Q: The target is a DUF3791 domain-containing protein from Treponema, possibly just one domain of it: MNESMQITFMQLRIIRMFAQKMNNSISQAASLLYENGALNFIRQCFDSLHLEGDEGVYEDVERFLNAKGVTVNA

The starting design is an antibody Fv: VH: QVQLQQPGAELVKPGASVKVSCKASGYTITNNFMYWVKQRPGQGLEWIGRIYPDFGYINYNQKFKGKATLTVDKSSSTAYMQLSSLTSEDSAVYYCAIMTLGPSIDIDYWGQGTSVTVSS VL: DIVMTQSQKFMSTSVGDRVSVTCKASQNVNNYVAWYQQKPGQSPKALIYSASNRVSGVPDRFTGSGSGTDFTLTISNVQSEDLAEYFCQQSRSSRNTFGAGTKLELK

Co-folded model of the target and the binder:
């Protein structure tokens, strides 16, 4: 599996985790992450983020969004 | 070649602050994670936090919130860790590091460490 | 926090031997474990990431194995330059934690 596909799979797993946490649709979570630069954050930081479990990556993305003033509610 | 240059030692008084520098050469630090790690004899390694300057991202180990402050000066390619309200528990060697490990790129660069000694 | 336990603080071995350094996580960390080597007077150096992937330039006598809670760094054909301290680290969560280290000593 090439790196571009691995990045996409990580993005999709994180989108699903955010959708579940926010009780939103996959589409709504994807839009939120895309519009606020979180998907690009995952892409640019993949060489470091892939060393973490999905929970760690989720926490990093949540912190990234919080720093931009985006609050994620359960 | 990539180098992370840290001062060898800092001698400071209890209650003061110290700012440990980490100057990068041969590598762009603004678009990568920079990690800071504490090492005390017999206590192993502790992750302090990491910073990704281009995204304005900082993640602190909860244990070090309020103790450590991470910043980067982009113009000098220098990362900094400030330790405040120093006590003897802060006496340690502190490392800065860049770690991006994967099938395409293995980048594992560490500074030589800064020995911070807090003494009255 | 996830506690990483290296039960042996010291291990003695001889050149040419095979030695295994163990690390146990307090909860499941899947394969998100790294191993570091620190030689006396030097900074740490990554050897293994994601439990079993060797960092580029690390000799193939270093092998990482395990998943879940039990992890092993195996050094086959130990060399005199392998005298060092070895640390495991988990990164399943963003709060990375390290084992306390195992010092490998040559007889």
């Amino acid at each position: 599996m090439n790196e571009s596909m691995q990045i996409t799979f990580m993005q999709l797993r994180i989108i699903r985790m955010f959708a579940q946490k926010m009780n939103n649709s996959i589409s709504q979570a994807a839009s939120l992450l895309y519009e606020n630069g979180a998907l690009n954050f995952i892409r640019q930081c993949f060489d470091s983020l892939h060393l973490e479990g999905d929970e760690g990556v989720y926490e990093d993305v949540e912190r990234f969004l919080n720093a931009k003033g985006v609050t994620v509610n359960a | 070649q990539v180098q992370l240059q840290q001062p060898g030692a800092e001698l400071v008084k209890p209650g003061a602050s110290v700012k440990v520098s980490c100057k990068a050469s041969g590598y762009t630090i603004t678009n990568n994670f920079m990690y800071w790690v504490k090492q005390r004899p017999g206590q192993g390694l502790e992750w302090i936090g990491r910073i990704y300057p281009d995204f304005g991202y900082i993640n602190y180990n909860q244990k070090f919130k309020g103790k450590a402050t991470l910043t980067v000066d982009k113009s000098s390619s220098t990362a900094y860790m400030q330790l405040s309200s120093l006590t003897s528990e802060d006496s340690a060697v502190y490392y800065c590091a860049i770690m991006t490990l994967g099938p395409s790129i293995d980048i594992d660069y560490w500074g030589q460490g800064t020995s911070v000694t807090v003494s009255s | 926090d996830i506690v990483m336990t290296q039960s042996q603080k010291f291990m003695s071995t001889s050149v040419g031997d095979r030695v295994s350094v163990t690390c146990k996580a307090s909860q499941n960390v899947n394969n998100y474990v790294a191993w570091y080597q620190q030689k006396p007077g030097q900074s740490p150096k990554a050897l293994i990431y994601s439990a079993s992937n060797r960092v580029s330039g690390v000799p193939d006598r270093f092998t990482g194995s395990g998943s879940g809670t039990d992890f092993t760094l195996t050094i086959s054909n130990v060399q005199s330059e392998d005298l060092a301290e070895y640390f495991c680290q988990q990164s399943r969560s963003s709060r990375n934690t390290f084992g306390a280290g195992t010092k490998l000593e040559l007889k």

How does it sit?

A: The structures and binding effects here, however plausible, are computed rather than measured. Numbering is sequential along each chain; binder residues are marked heavy or light, and the rest are the target's. Heavy CDR2 covers helical residues F41, C45 and F64, with heavy R50 forming salt bridges to E52 and D60. Heavy CDR3 meets D47, H50 and L51, while the light chain follows L51 through the E52–G53 loop to E59.

Q: Heavy L101 touches H50 and L51; light S93 grazes G56 and E59. What impact do heavy L101Y and light S93T have?

A: Predicted binding is essentially unaffected, so the start remains the working design. The tyrosine adds a backbone hydrogen bond to D47, but heavy F55 loses C45, perhaps offsetting it.

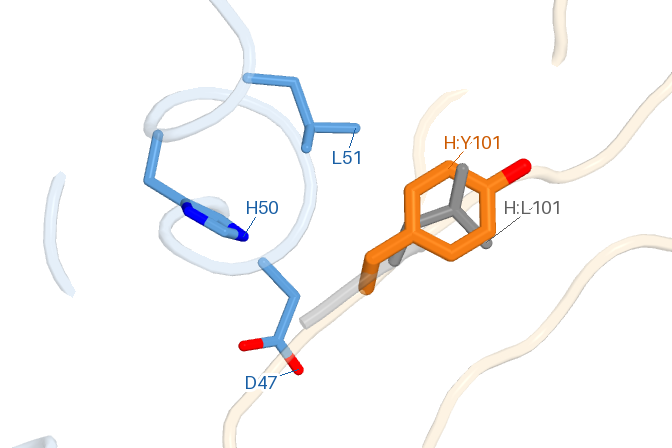
Heavy L101Y is shown with the old side chain gray, the new one orange, and target D47, H50 and L51 blue. The close-ups each come from a single predicted structure, whose polar contacts are dashed; only those that persist from model to model count as bonds in the text.

Q: Heavy F33 rests against C45, S48 and L49, light Y32 covers L51 through G53, and light R92 pairs with E55. Are heavy F33Y, light Y32F and light R92Y favourable?

A: No, they are predicted to be unfavourable. No reliable pose emerges, so contacts cannot explain why.

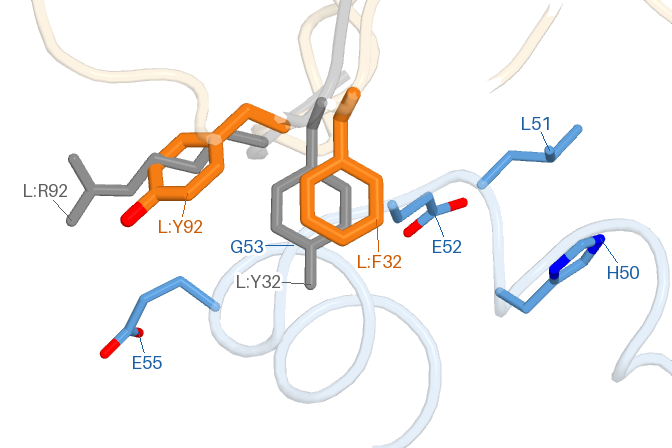
Light Y32F and light R92Y appear with target L51, E52, G53 and E55.

Q: Heavy F55 contacts F41, Q44, C45 and F64; heavy S104 skims E3. True or false: heavy F55L with heavy S104Y binds less tightly?

A: False; modelled binding is tighter, and this becomes the working design. The leucine keeps F41 and Q44, while the tyrosine lies against E3 and hydrogen-bonds to Q6 and the backbones of M1 and E3. That added reach may outweigh the lost packing.

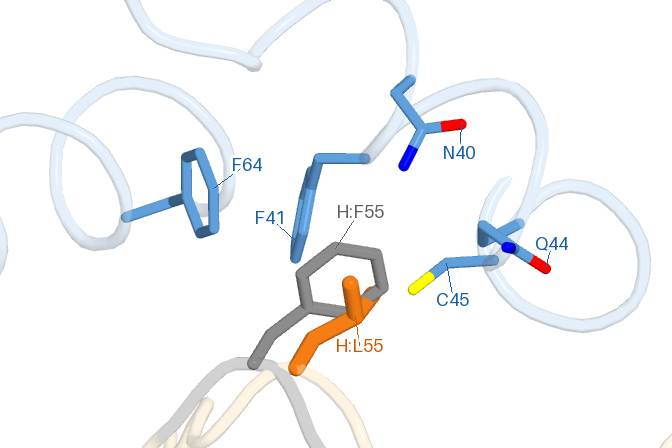
Heavy F55L appears with target F41, Q44, C45 and F64.

Q: Heavy L55 now covers F41 and Q44, light S91 bonds to the L51 and G53 backbones, and light R92 pairs with E55. What do heavy L55G, light S91Y and light R92Q do?

A: Predicted binding falls sharply, with no dependable pose. Removing packing and charge while crowding the target loop could all contribute.

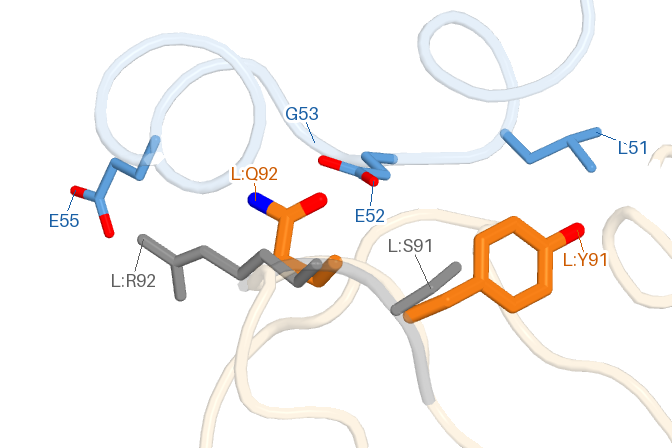
Light R92Q and light S91Y appear with target L51, E52, G53 and E55.

Q: Is heavy F33L with light R92Q favourable, given the ring's contacts with C45 and S48 and the arginine's with G53, E55 and G56?

A: No, the prediction is strongly unfavourable. The leucine loses C45, and the glutamine keeps only a backbone bond to G56. Either loss might matter.

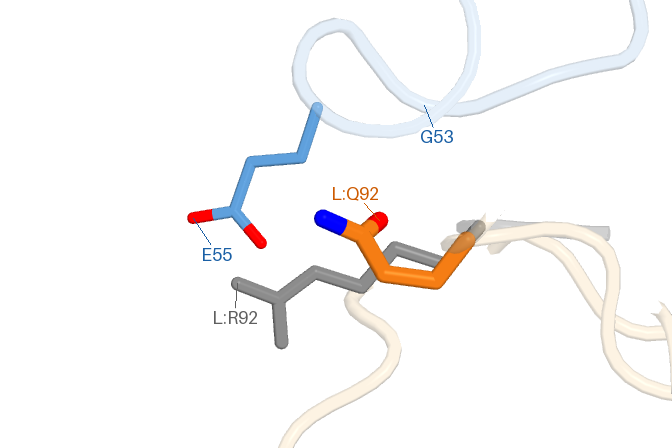
Light R92Q appears with target G53 and E55.

Q: Light Y49, in the framework, leans on L51, whose backbone bonds to light S91. True or false: light Y49I with light S91Q weakens binding?

A: True, it is expected to bind far less tightly. Both new residues touch L51, but the serine's hydrogen bond is gone, suggesting that packing cannot replace it.

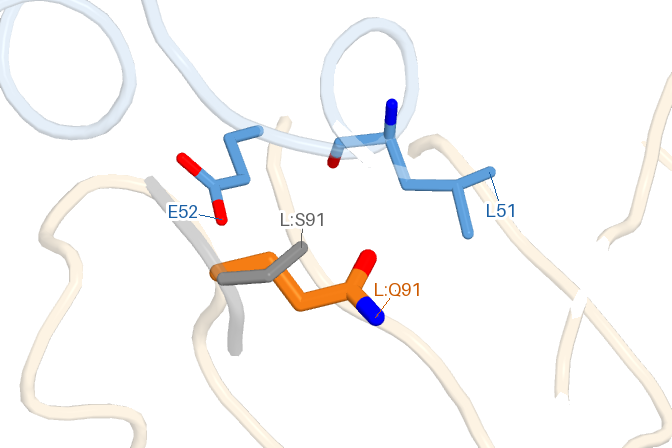
Light S91Q appears with target L51 and E52.

Q: Heavy Y104 reaches M1, E3 and Q6, light R92 pairs with E55, and light S94 bonds to E59. What follows from heavy Y104L, light R92E and light S94N?

A: Computed binding strength decreases. The asparagine gains a bond to D60, but the leucine only grazes E3, and the glutamate loses G53 and E55. Another negative charge probably suits this acidic surface poorly.

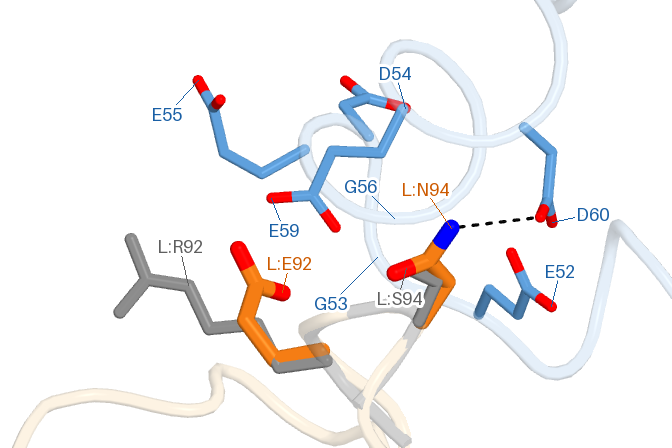
Light S94N and light R92E appear with target E55, G56, E59 and D60.

Q: Heavy F33 sits against C45 and S48, and heavy T100 against D47. Do heavy F33A and heavy T100S help?

A: No, they look very unfavourable in the predictions. The pose is uncertain, though shrinking both side chains plausibly removes useful packing.

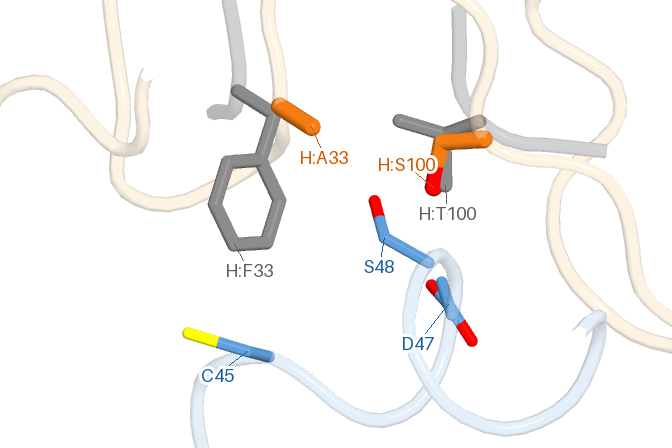
Heavy F33A and heavy T100S appear with target C45, D47 and S48.

Q: Heavy G102 brushes H50, and light Y32 covers L51 through G53. True or false: heavy G102E with light Y32R loosens binding?

A: True, predicted binding is much weaker, with no trustworthy pose. Losing the ring or introducing an acid near D47 might be responsible.

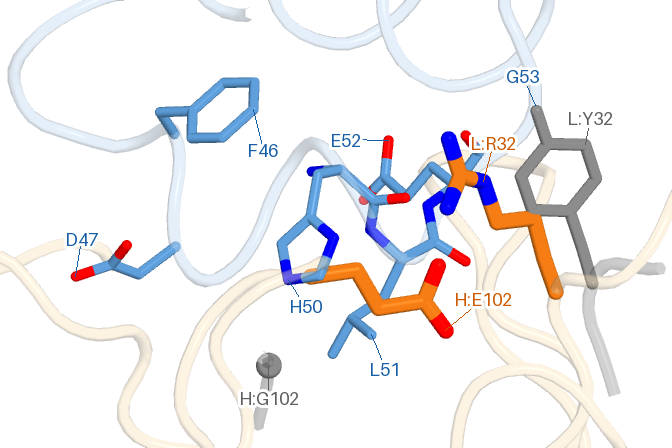
Light Y32R and heavy G102E are laid onto the earlier design's pose beside target D47, H50, L51 and E52.

Q: Heavy R50 pairs with E52 and D60, while heavy Y52 touches Q44 and C45. What is the effect of heavy R50H and heavy Y52S?

A: Modelled binding drops steeply, and the pose changes. The histidine bonds to the Q44 backbone, and the serine finds no lasting contact. The lost salt bridges and ring probably helped orient the antibody.

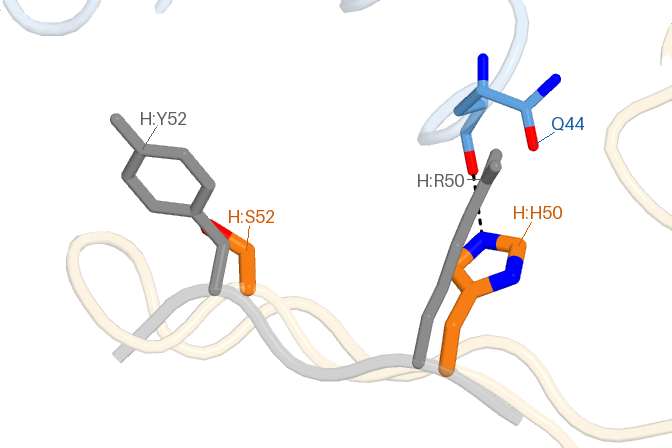
Heavy R50H and heavy Y52S appear near target Q44, with the old binder laid onto the new pose.

Q: Heavy N59 bonds to D60 and R63; heavy G102 hardly reaches H50. Are heavy N59H and heavy G102L beneficial?

A: No, they are computed to be unfavourable. The leucine gains packing against F46, D47 and H50, but the histidine loses D60, and heavy Y104 loses some contacts. The losses apparently dominate.

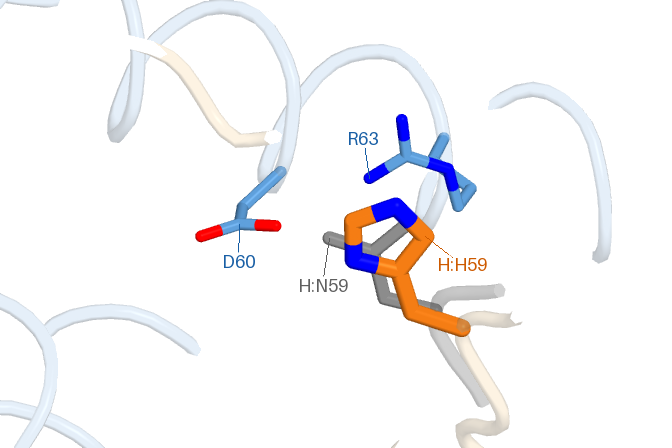
Heavy N59H appears with target D60 and R63.

Q: Heavy M34 has no stable target contact, and heavy L101 meets H50 and L51. True or false: heavy M34I with heavy L101Y binds less tightly?

A: False; predicted binding tightens, and both edits join the working design. The tyrosine keeps the same partners, the isoleucine gains none, and heavy Y104 loses its bonds to M1 and Q6. These contacts do not explain the gain.

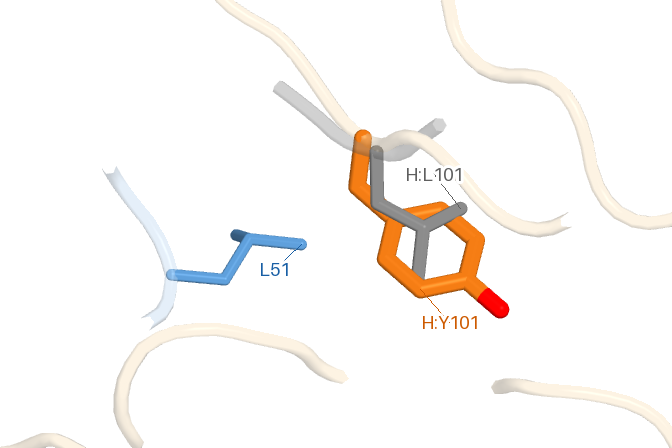
Heavy L101Y appears with target L51.

Q: Heavy R50 pairs with E52 and D60, heavy Y57 spans F41, D60, R63 and F64, and heavy P103 skims E3 and D47. How do heavy R50N, heavy Y57R and heavy P103T affect binding?

A: Its predicted strength decreases greatly. In a different pose, the asparagine bonds to Q44, the threonine meets G37, and the new arginine takes over E52 and D60. Pairing those acids from another position seems insufficient.

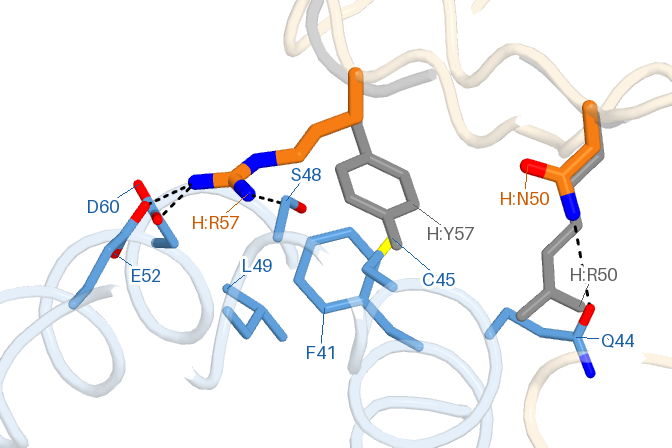
Heavy Y57R and heavy R50N appear with target F41, Q44, E52 and D60, with the old binder laid onto the new pose.

Q: Light R92 now makes only backbone bonds to G53 and G56; light S93 grazes G56 and E59. Are light R92Y and light S93T favourable?

A: Yes, the prediction is favourable, and both are carried forward. Unchanged contacts leave the gain unexplained, although bonding through the backbone may be why tyrosine is tolerated.

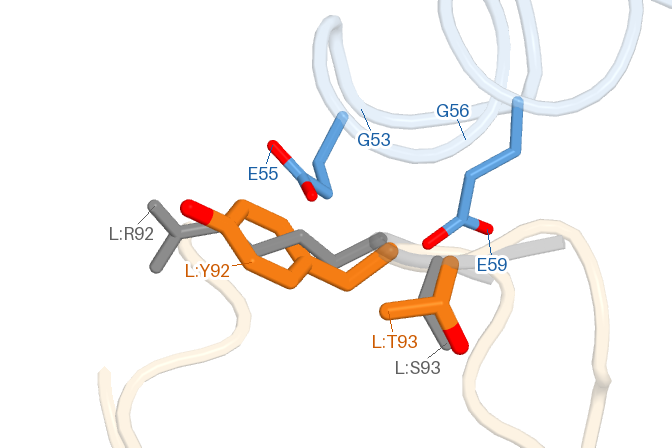
Light R92Y and light S93T appear with target G53, E55, G56 and E59.

Q: Heavy T100 touches D47, light Y49 touches L51, and light S91 bonds to L51 and G53. True or false: heavy T100I, light Y49H and light S91R weaken binding?

A: True, by a wide predicted margin. The isoleucine keeps D47, but the histidine and arginine only brush the target. Arginine may be too long to fit where serine bonds.

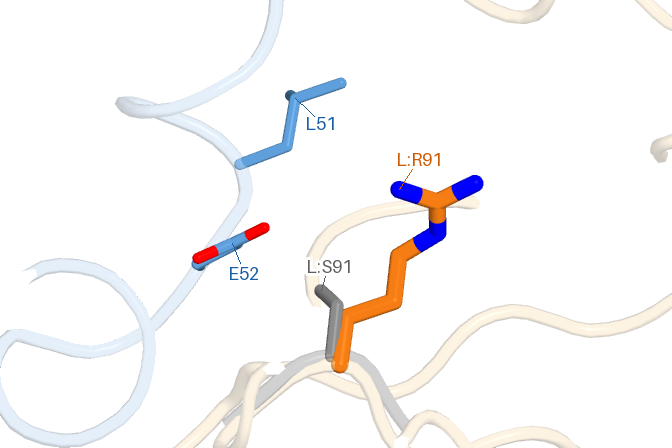
Light S91R appears with target L51 and E52.

Q: Heavy T100 rests on D47, while heavy T28 and light N96 lack consistent target contacts. What impact do heavy T28D, heavy T100K and light N96H have?

A: Computed binding strength increases, making this the working design. The lysine forms a salt bridge with D47, the histidine packs against and hydrogen-bonds to E52, and the aspartate finds no partner. Elsewhere, heavy N31 gains a bond to Q44, and heavy Y57 one to R63. Engaging the two acids probably helps, though no edit is isolated.

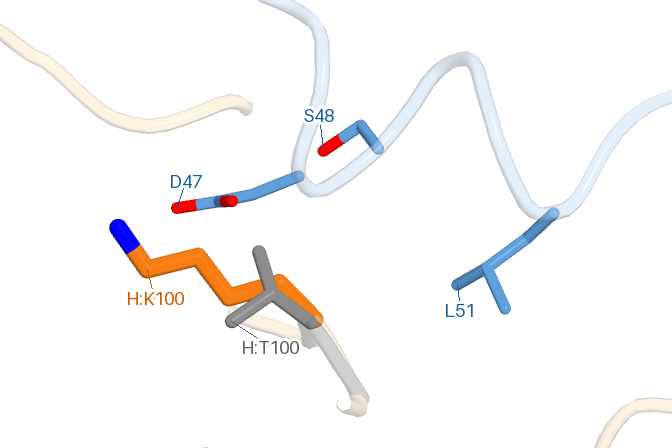
Heavy T100K appears with target D47, S48 and L51.

Q: Light Y32 and light S91 both contact L51 through G53, and light T93 skims E52, G56 and E59. Are light Y32F, light S91Y and light T93S favourable?

A: No, they are predicted to be highly unfavourable. The phenylalanine keeps its packing and the new serine stays peripheral, but light Y91 lacks both hydrogen bonds to L51 and G53. Bulk there again seems costly.

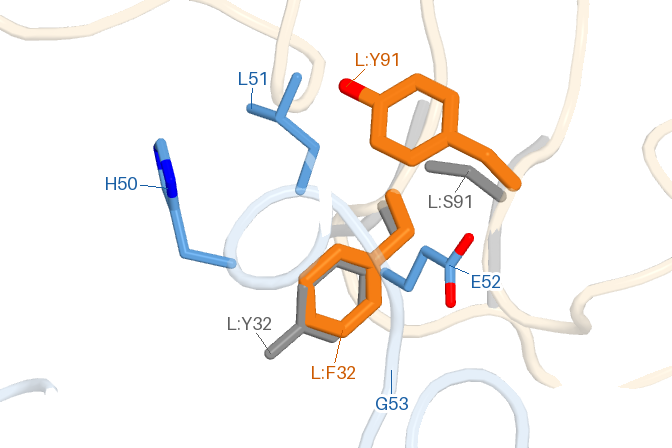
Light Y32F and light S91Y appear with target H50, L51, E52 and G53.

Q: Which design comes out best overall?

A: The working design, predicted to bind far better than the start. Its heavy edits are T28D, M34I, F55L, T100K, L101Y and S104Y, and its light edits are R92Y, S93T and N96H: VH: QVQLQQPGAELVKPGASVKVSCKASGYDITNNFIYWVKQRPGQGLEWIGRIYPDLGYINYNQKFKGKATLTVDKSSSTAYMQLSSLTSEDSAVYYCAIMKYGPYIDIDYWGQGTSVTVSS VL: DIVMTQSQKFMSTSVGDRVSVTCKASQNVNNYVAWYQQKPGQSPKALIYSASNRVSGVPDRFTGSGSGTDFTLTISNVQSEDLAEYFCQQSYTSRHTFGAGTKLELK

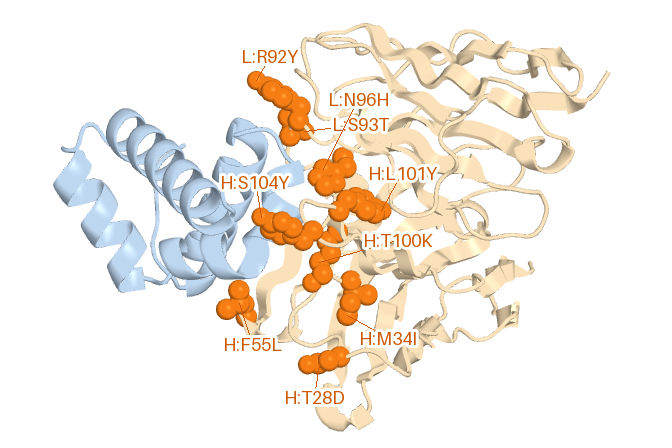
The whole final complex shows the target in pale blue, the binder in pale orange, and side chains that differ from the start as orange spheres.

Q: What does this target want from a binder?

A: The predictions favour positive or hydrogen-bonding partners for its acids: heavy R50 for E52 and D60, heavy K100 for D47, heavy N59 for D60, light H96 for E52 and light S94 for E59. They also favour aromatic packing, with heavy F33 and heavy Y52 at C45, heavy Y57 across F41 and F64, and light Y32, light Y49 and heavy Y101 around L51. Light position 91 appears to need a small hydrogen-bonding side chain like serine.

They argue against enlarging light S91 or heavy G102, and against replacing heavy R50 or heavy F33. Those edits always come with others, so each warning is an inference from recurring losses.